On this target, a tryptophan lies on a helix with an aspartate one turn further along. Together they offer a binder a broad aromatic surface right beside a negative charge. The target is a MerR family transcriptional regulator from Lachnospiraceae, possibly just one domain of it; proteins of this family typically bind DNA and switch genes on or off. The binder is an 89-residue minibinder.

Target sequence: MDELYTIGEVSEITGLSKDTLRFYDKIGLLTPGYINPDNHYRYYTFEQFWIIDIIICYRKFNIPLDSIKKILQSKENASVVDVLKEYQKVALSFRDYFQKVVDDISWYERQHQKIKQAGGYAGDSDDEIFR
Starting binder sequence: MVKYLYKIYEKNLKKFSDELKEFLNKRFDLLFALEDAIENNKDLSDEFVEILEDILEMLMKTVMFIVVKQIKITFKELEELIEKYKEED

The tryptophan is W50 and the aspartate D53. In the starting design, binder R27 on the second helix lay against W50 and formed a salt bridge with D53, while L30 covered W50 and V80. On the third helix, I51, I55 and M58 met a mostly greasy stretch of the target (I56, C57, F61, V80), and K69 and Q70 reached the target's first few residues. All of this is computed: a structure model's rating of the interface, not a lab assay, decides what counts as better or worse, and whether any of these proteins really binds is unknown.

The first variant was I55S/T62K, both on the binder's third helix. I55 had packed against target C57 and V80, and T62 against I13 and F49. The pair was predicted to be very harmful, so the start remained the best design so far. The model gave no pose worth trusting, which leaves the new contacts unknown. A likely factor is that serine is small and polar where an oily side chain had met V80, though the pair can't be separated.

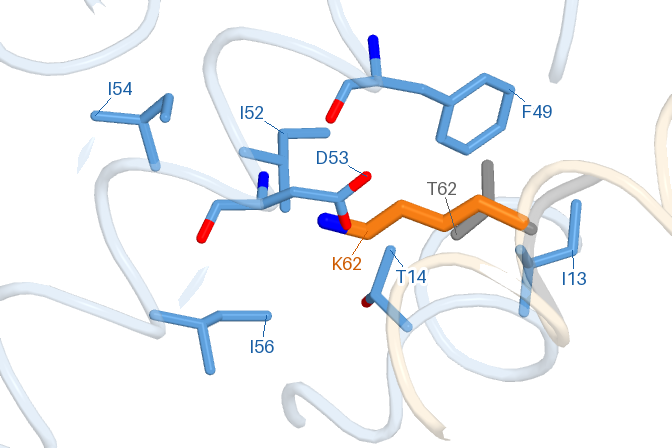
Close-up of T62K laid onto the earlier design's pose, with the old side chain gray, the new one orange and target residues including I13, F49 and D53 in blue. Throughout, dashed lines are the polar contacts of just the one model drawn; a bond that most other predictions lack is treated as absent in the text.

The second variant, T62S/K69A, went back to position 62 and added one near the end of the same helix. K69 had packed on target D2 and Y5, hydrogen-bonded to the backbone of L4 and paired with E9's charge; T62 touched I13 and F49 as before. Predicted affinity was much lower, and the start was kept. No reliable pose came out, but alanine has no charge to offer E9, which probably hurt.

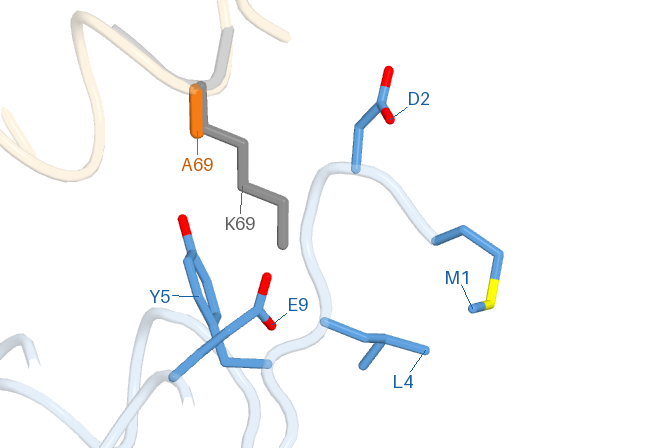
Close-up of K69A laid onto the earlier design's pose, with target D2, L4, Y5 and E9 among the residues drawn.

K61I/K69R came next. Binder K61 had only grazed target E12 and I13, while K69 held the contacts just described. This variant, too, was predicted to be very harmful, and the best design so far didn't change. Arginine keeps lysine's positive charge, so charge at 69 can't explain the drop; without a dependable pose, the cause stays open.

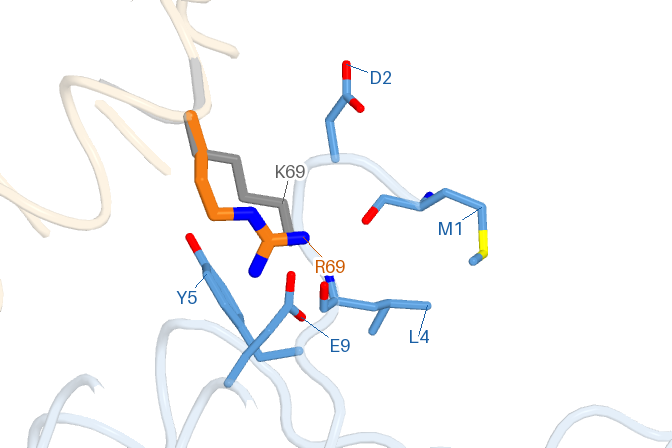
Close-up of K69R laid onto the earlier design's pose, with target D2, L4, Y5 and E9 among the residues drawn.

R27N/M58R changed both long helices. R27 had its stack on W50 and salt bridge to D53, and M58 packed on target D53, I56 and C57. Predicted affinity fell a long way, leaving the start in place. The new contacts couldn't be read. My inference is that a charged arginine suits the greasy surface of I56 poorly, but R27N may have contributed just as much.

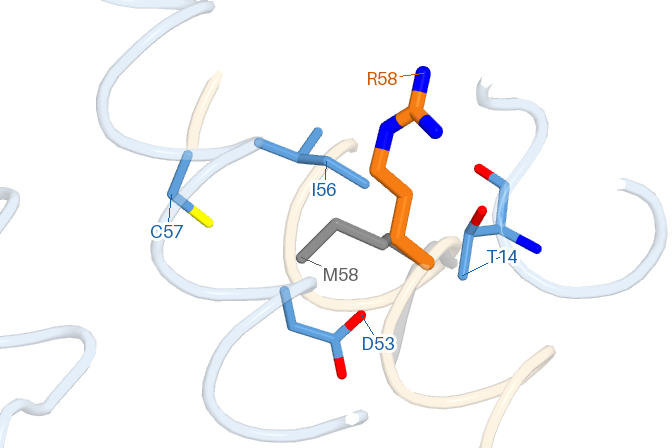
Close-up of M58R laid onto the earlier design's pose, with target T14, D53, I56 and C57 drawn.

L52Y/K61P was a pair of edits to third-helix residues with little to lose: L52 had no steady contact with the target, and K61 only brushed E12 and I13. Even so, it was predicted to be very harmful, and the start stood. The interface could not be modelled with confidence. Proline disrupts helices, and K61 sits within one, so that is the likelier culprit.

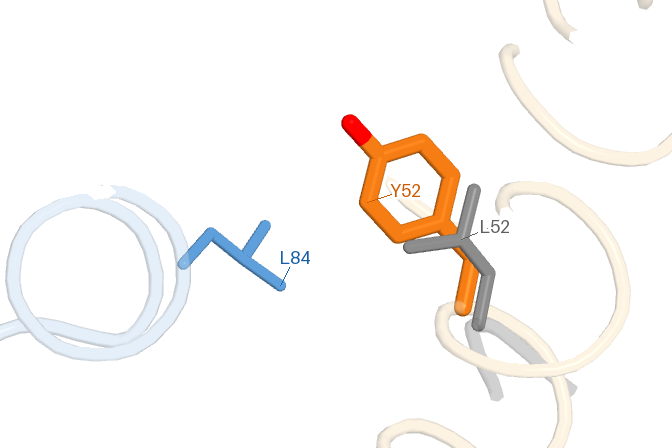
Close-up of L52Y laid onto the earlier design's pose, with target L84 drawn.

R27E/L30A put both edits on the second helix, facing W50. R27 supplied the stack and the salt bridge to D53, and L30 packed on W50 and V80. Much lower predicted affinity followed, so the best design so far was still the start. No firm pose was available, but glutamate would bring a negative charge towards D53's negative charge, which plausibly repels.

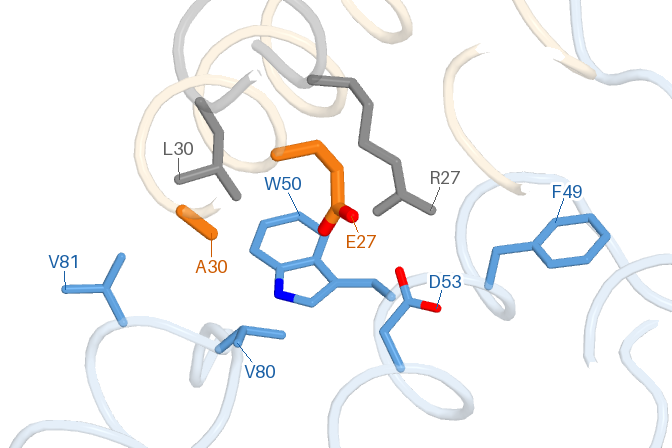
Close-up of R27E/L30A, with target F49, W50, D53, V80 and V81 drawn.

With E19M/Q70H, the edits fell at opposite ends of the interface. E19, on the second helix, had barely met target F46, whereas Q70, at the end of the third, hydrogen-bonded to the backbone of D2. The variant was predicted to be very harmful and was not carried forward. The model couldn't place the new side chains, and the old contacts don't explain so large a drop.

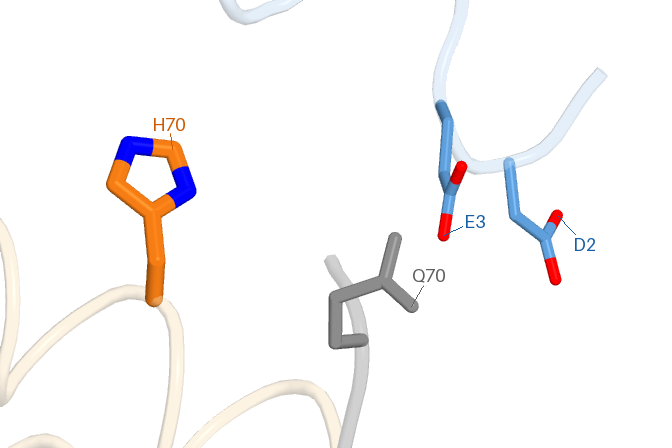
Close-up of Q70H laid onto the earlier design's pose, with target D2 and E3 drawn.

I55A/K61E returned to two third-helix positions. I55 was the residue packed on C57 and V80, K61 the one at the fringe near E12 and I13. Predicted affinity was again far lower, and the start was retained. Nothing can be said about the new contacts, but alanine is much smaller than isoleucine and would fill less of the space beside V80.

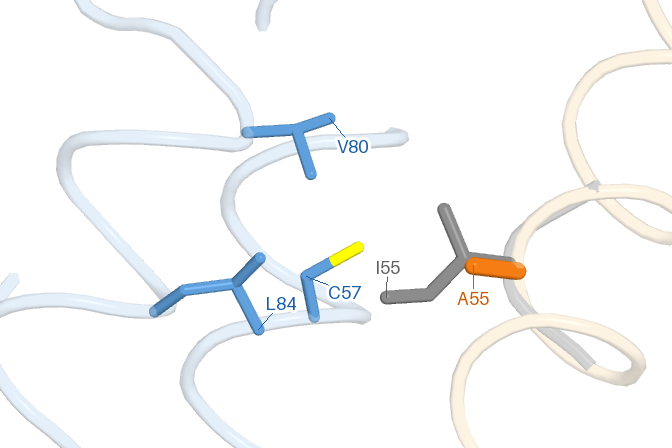
Close-up of I55A laid onto the earlier design's pose, with target C57, V80 and L84 drawn.

D54S/Q70A removed two polar interactions at once: the salt bridge from binder D54 to target K60, and the hydrogen bond from Q70 to the backbone of D2. It was predicted to be harmful, though less drastically than the variants above, and the start stayed the best. The pose was too uncertain to read. Serine carries no charge to pair with K60, which may account for part of the loss.

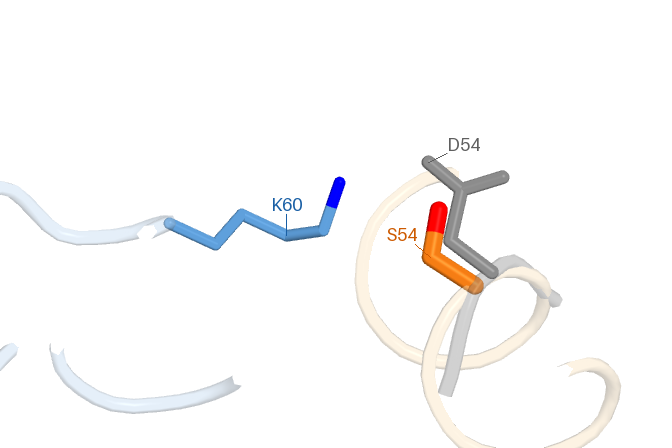
Close-up of D54S laid onto the earlier design's pose, with target K60 drawn.

L30A/T62V trimmed one side chain and made another greasier. L30 covered W50 and V80; T62 touched I13 and F49. The prediction was strongly unfavorable, and the best design so far was unchanged. There was no trustworthy pose to inspect. Losing leucine's bulk against W50 is a reasonable suspect, while the effect of valine at 62 can't be told apart from it.

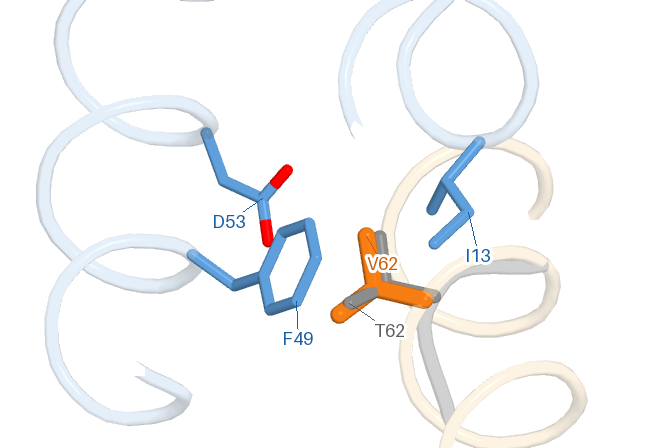
Close-up of T62V laid onto the earlier design's pose, with target I13, F49 and D53 drawn.

S17I/R27W paired a loop edit with one at the W50 site. S17 had hydrogen-bonded to target E3, and R27 made its usual stack and salt bridge. Much lower affinity was predicted, so the start went forward again. The new side chains had no settled position. Isoleucine can't replace serine's hydrogen bond through its side chain, but whether that or the tryptophan mattered more is unknown.

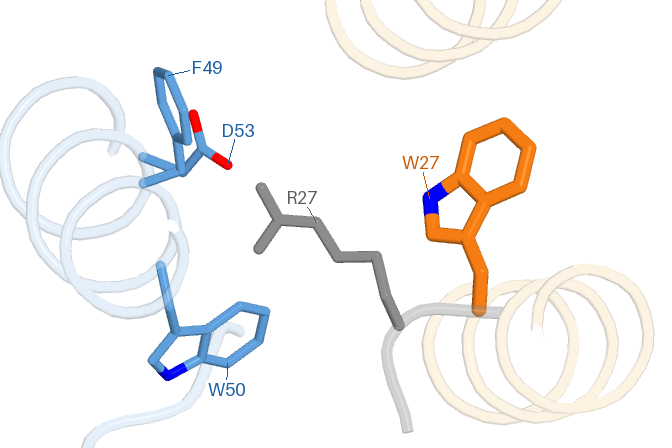
Close-up of R27W laid onto the earlier design's pose, with target F49, W50 and D53 drawn.

K69V/Q70K altered two neighbors that both served the target's first residues: K69 through D2, L4, Y5 and E9, and Q70 through the backbone of D2. This was predicted to be very harmful, and the start held its place. The pose was unreliable. Valine can't form the salt bridge to E9, and the lysine next door evidently didn't make up for it.

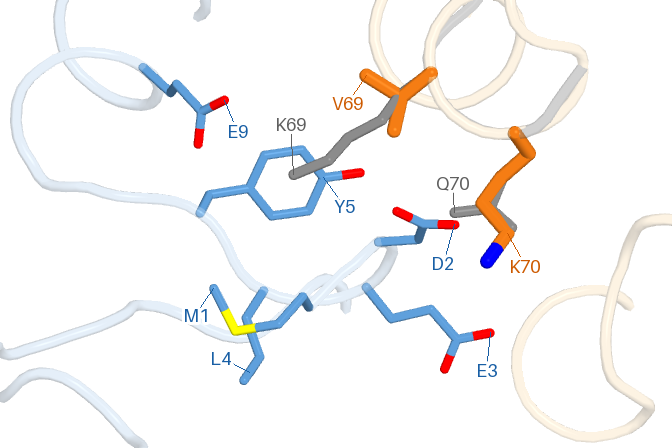
Close-up of K69V/Q70K laid onto the earlier design's pose, with target D2, L4, Y5 and E9 among the residues drawn.

M58L/K69F kept one position greasy and made the other so. M58 packed on D53, I56 and C57, and K69 had its contacts with D2, L4, Y5 and E9. Predicted affinity dropped sharply, and the best design so far remained the start. With no clear pose, the best guess is that phenylalanine's lack of charge cost the pairing with E9; M58L can't be judged by itself.

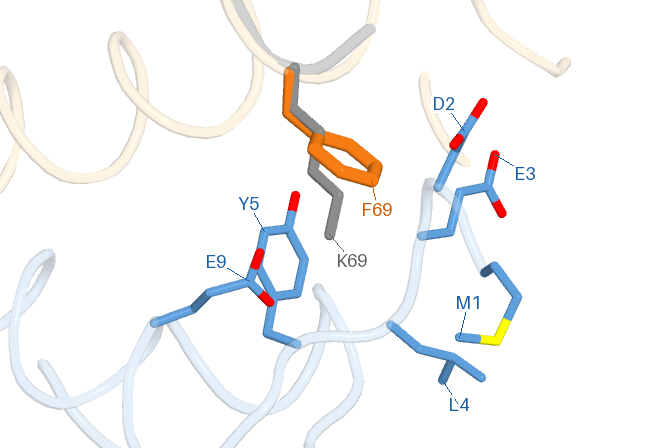
Close-up of K69F laid onto the earlier design's pose, with target D2, L4, Y5 and E9 among the residues drawn.

R27K/L59F was a gentler pair. R27 sat on W50 and bridged to D53, and L59, on the third helix, packed on D53. The variant was predicted to be harmful, though not drastically so, and the start was kept. This time the pose was readable: K27 kept both contacts, F59 touched D53 and added V80, I55 gained F61, and F65 gained Y5, while M58 let go of D53. These contacts don't explain the lower ranking.

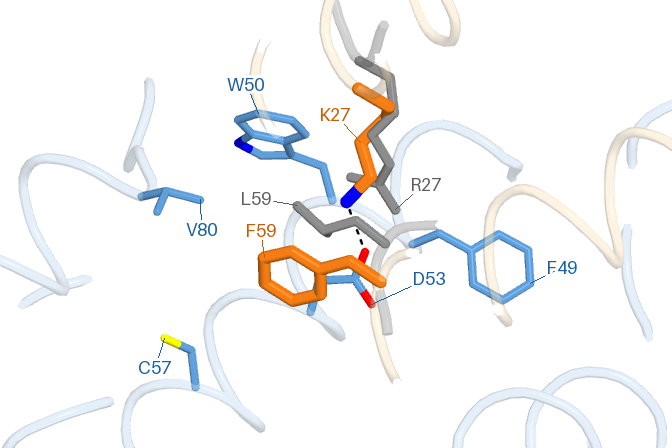
Close-up of R27K/L59F, with target F49, W50, D53, C57 and V80 drawn.

R27Y/T62R edited both sides of D53. R27 had the stack and salt bridge, and T62 packed on I13 and F49. Predicted affinity was higher, and this variant became the best design so far. The whole pose shifted. Y27 packed on W50 and D53, and its side chain hydrogen-bonded to D53 and to the backbone of F49. R62 took over the salt bridge to D53 and hydrogen-bonded to the backbone of I13. K26 gained W50, A33 gained V81 and F48 gained F61, while S17 and L20 lost E3 and M58 lost D53. The likely benefit is having an aromatic ring on W50 and a positive charge at D53 at the same time, from two different residues.

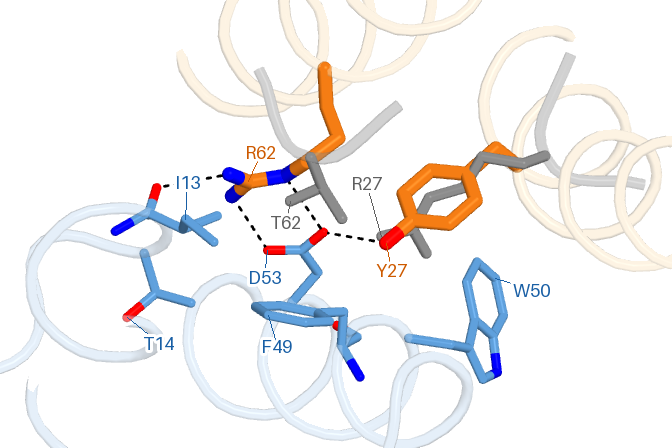
Close-up of R27Y/T62R, with target I13, T14, F49, W50 and D53 drawn.

F48S/M58R was built on that new best. F48 now packed on target F61, L84 and Q88, and M58 on I56. It was predicted to be very harmful, so the R27Y/T62R design stayed in front. The model offered no pose to rely on. Both edits put polar or charged groups where greasy ones had met F61, L84 and I56, which probably weakened the packing.

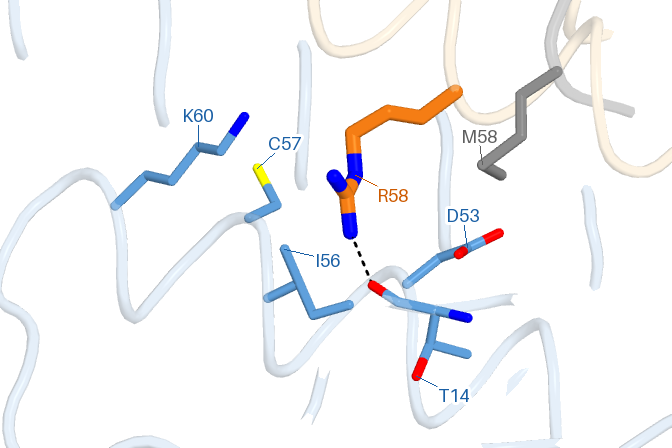
Close-up of M58R, with target T14, D53, I56, C57 and K60 drawn.

E19D/L34V, also made on the R27Y/T62R design, shortened two second-helix side chains. In the shifted pose E19 packed on target M1 and hydrogen-bonded to its backbone, and L34 packed on V81. The pair was predicted to be helpful, and it became the best design so far. D19 had no steady contact, V34 only skimmed V81, and A33 lost V81, while M58 regained D53. On balance contacts were lost, so they don't account for the gain.

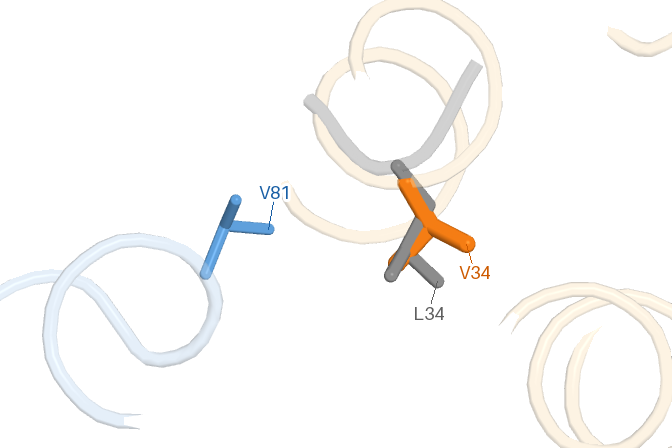
Close-up of L34V, with target V81 drawn.

That last variant is the overall best: the start plus E19D, R27Y, L34V and T62R, with a predicted affinity far higher than the start's.

Final binder sequence: MVKYLYKIYEKNLKKFSDDLKEFLNKYFDLLFAVEDAIENNKDLSDEFVEILEDILEMLMKRVMFIVVKQIKITFKELEELIEKYKEED

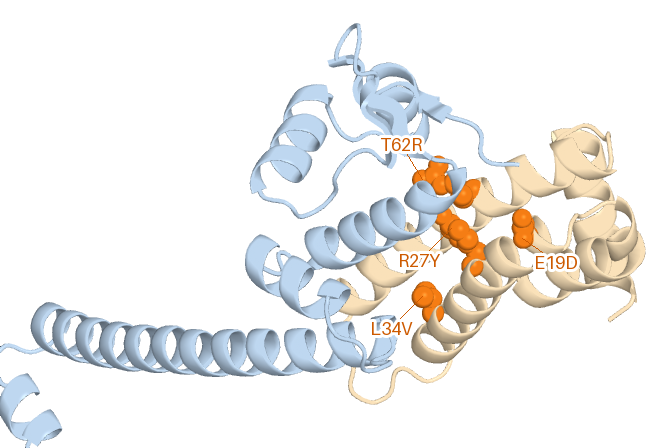
The whole final complex, with the target pale blue, the binder pale orange and the side chains that differ from the start shown as orange spheres.

What does this target want from a binder? The predictions favor building around W50 and D53. Position 27 wants an aromatic side chain that can also hydrogen-bond, and tyrosine was the only replacement there to appear in a better design; asparagine, glutamate, lysine and tryptophan all came in variants that ranked lower. Position 62 favors arginine, which reaches D53 and the backbone of I13. Lysine, serine and valine fared badly there, though always with a partner edit, and the lysine came alongside I55S, so it isn't ruled out.

Around that center, the predictions favor keeping greasy bulk: L20 and F23 on F46, L30 on W50 and V80, F48, I51, L52 and I55 around F61, and M58 on I56. Small replacements at 30 and 55 were in very poor variants each time, and so was arginine at 58, with two different partners and on two different designs. Polar or charged side chains facing this patch are best avoided.

The edges are less clear. Every change at K61, K69 and Q70 came with a lower ranking, so leaving them alone is the safer bet, even though none of the three is among the confident contacts of the final design. Position 19 tolerated aspartate and position 34 valine, at least together. Because every variant carried two edits, treat all of these as leanings: the strongest is an aromatic hydroxyl at 27 with arginine at 62, and how the gain divides between them is unknown.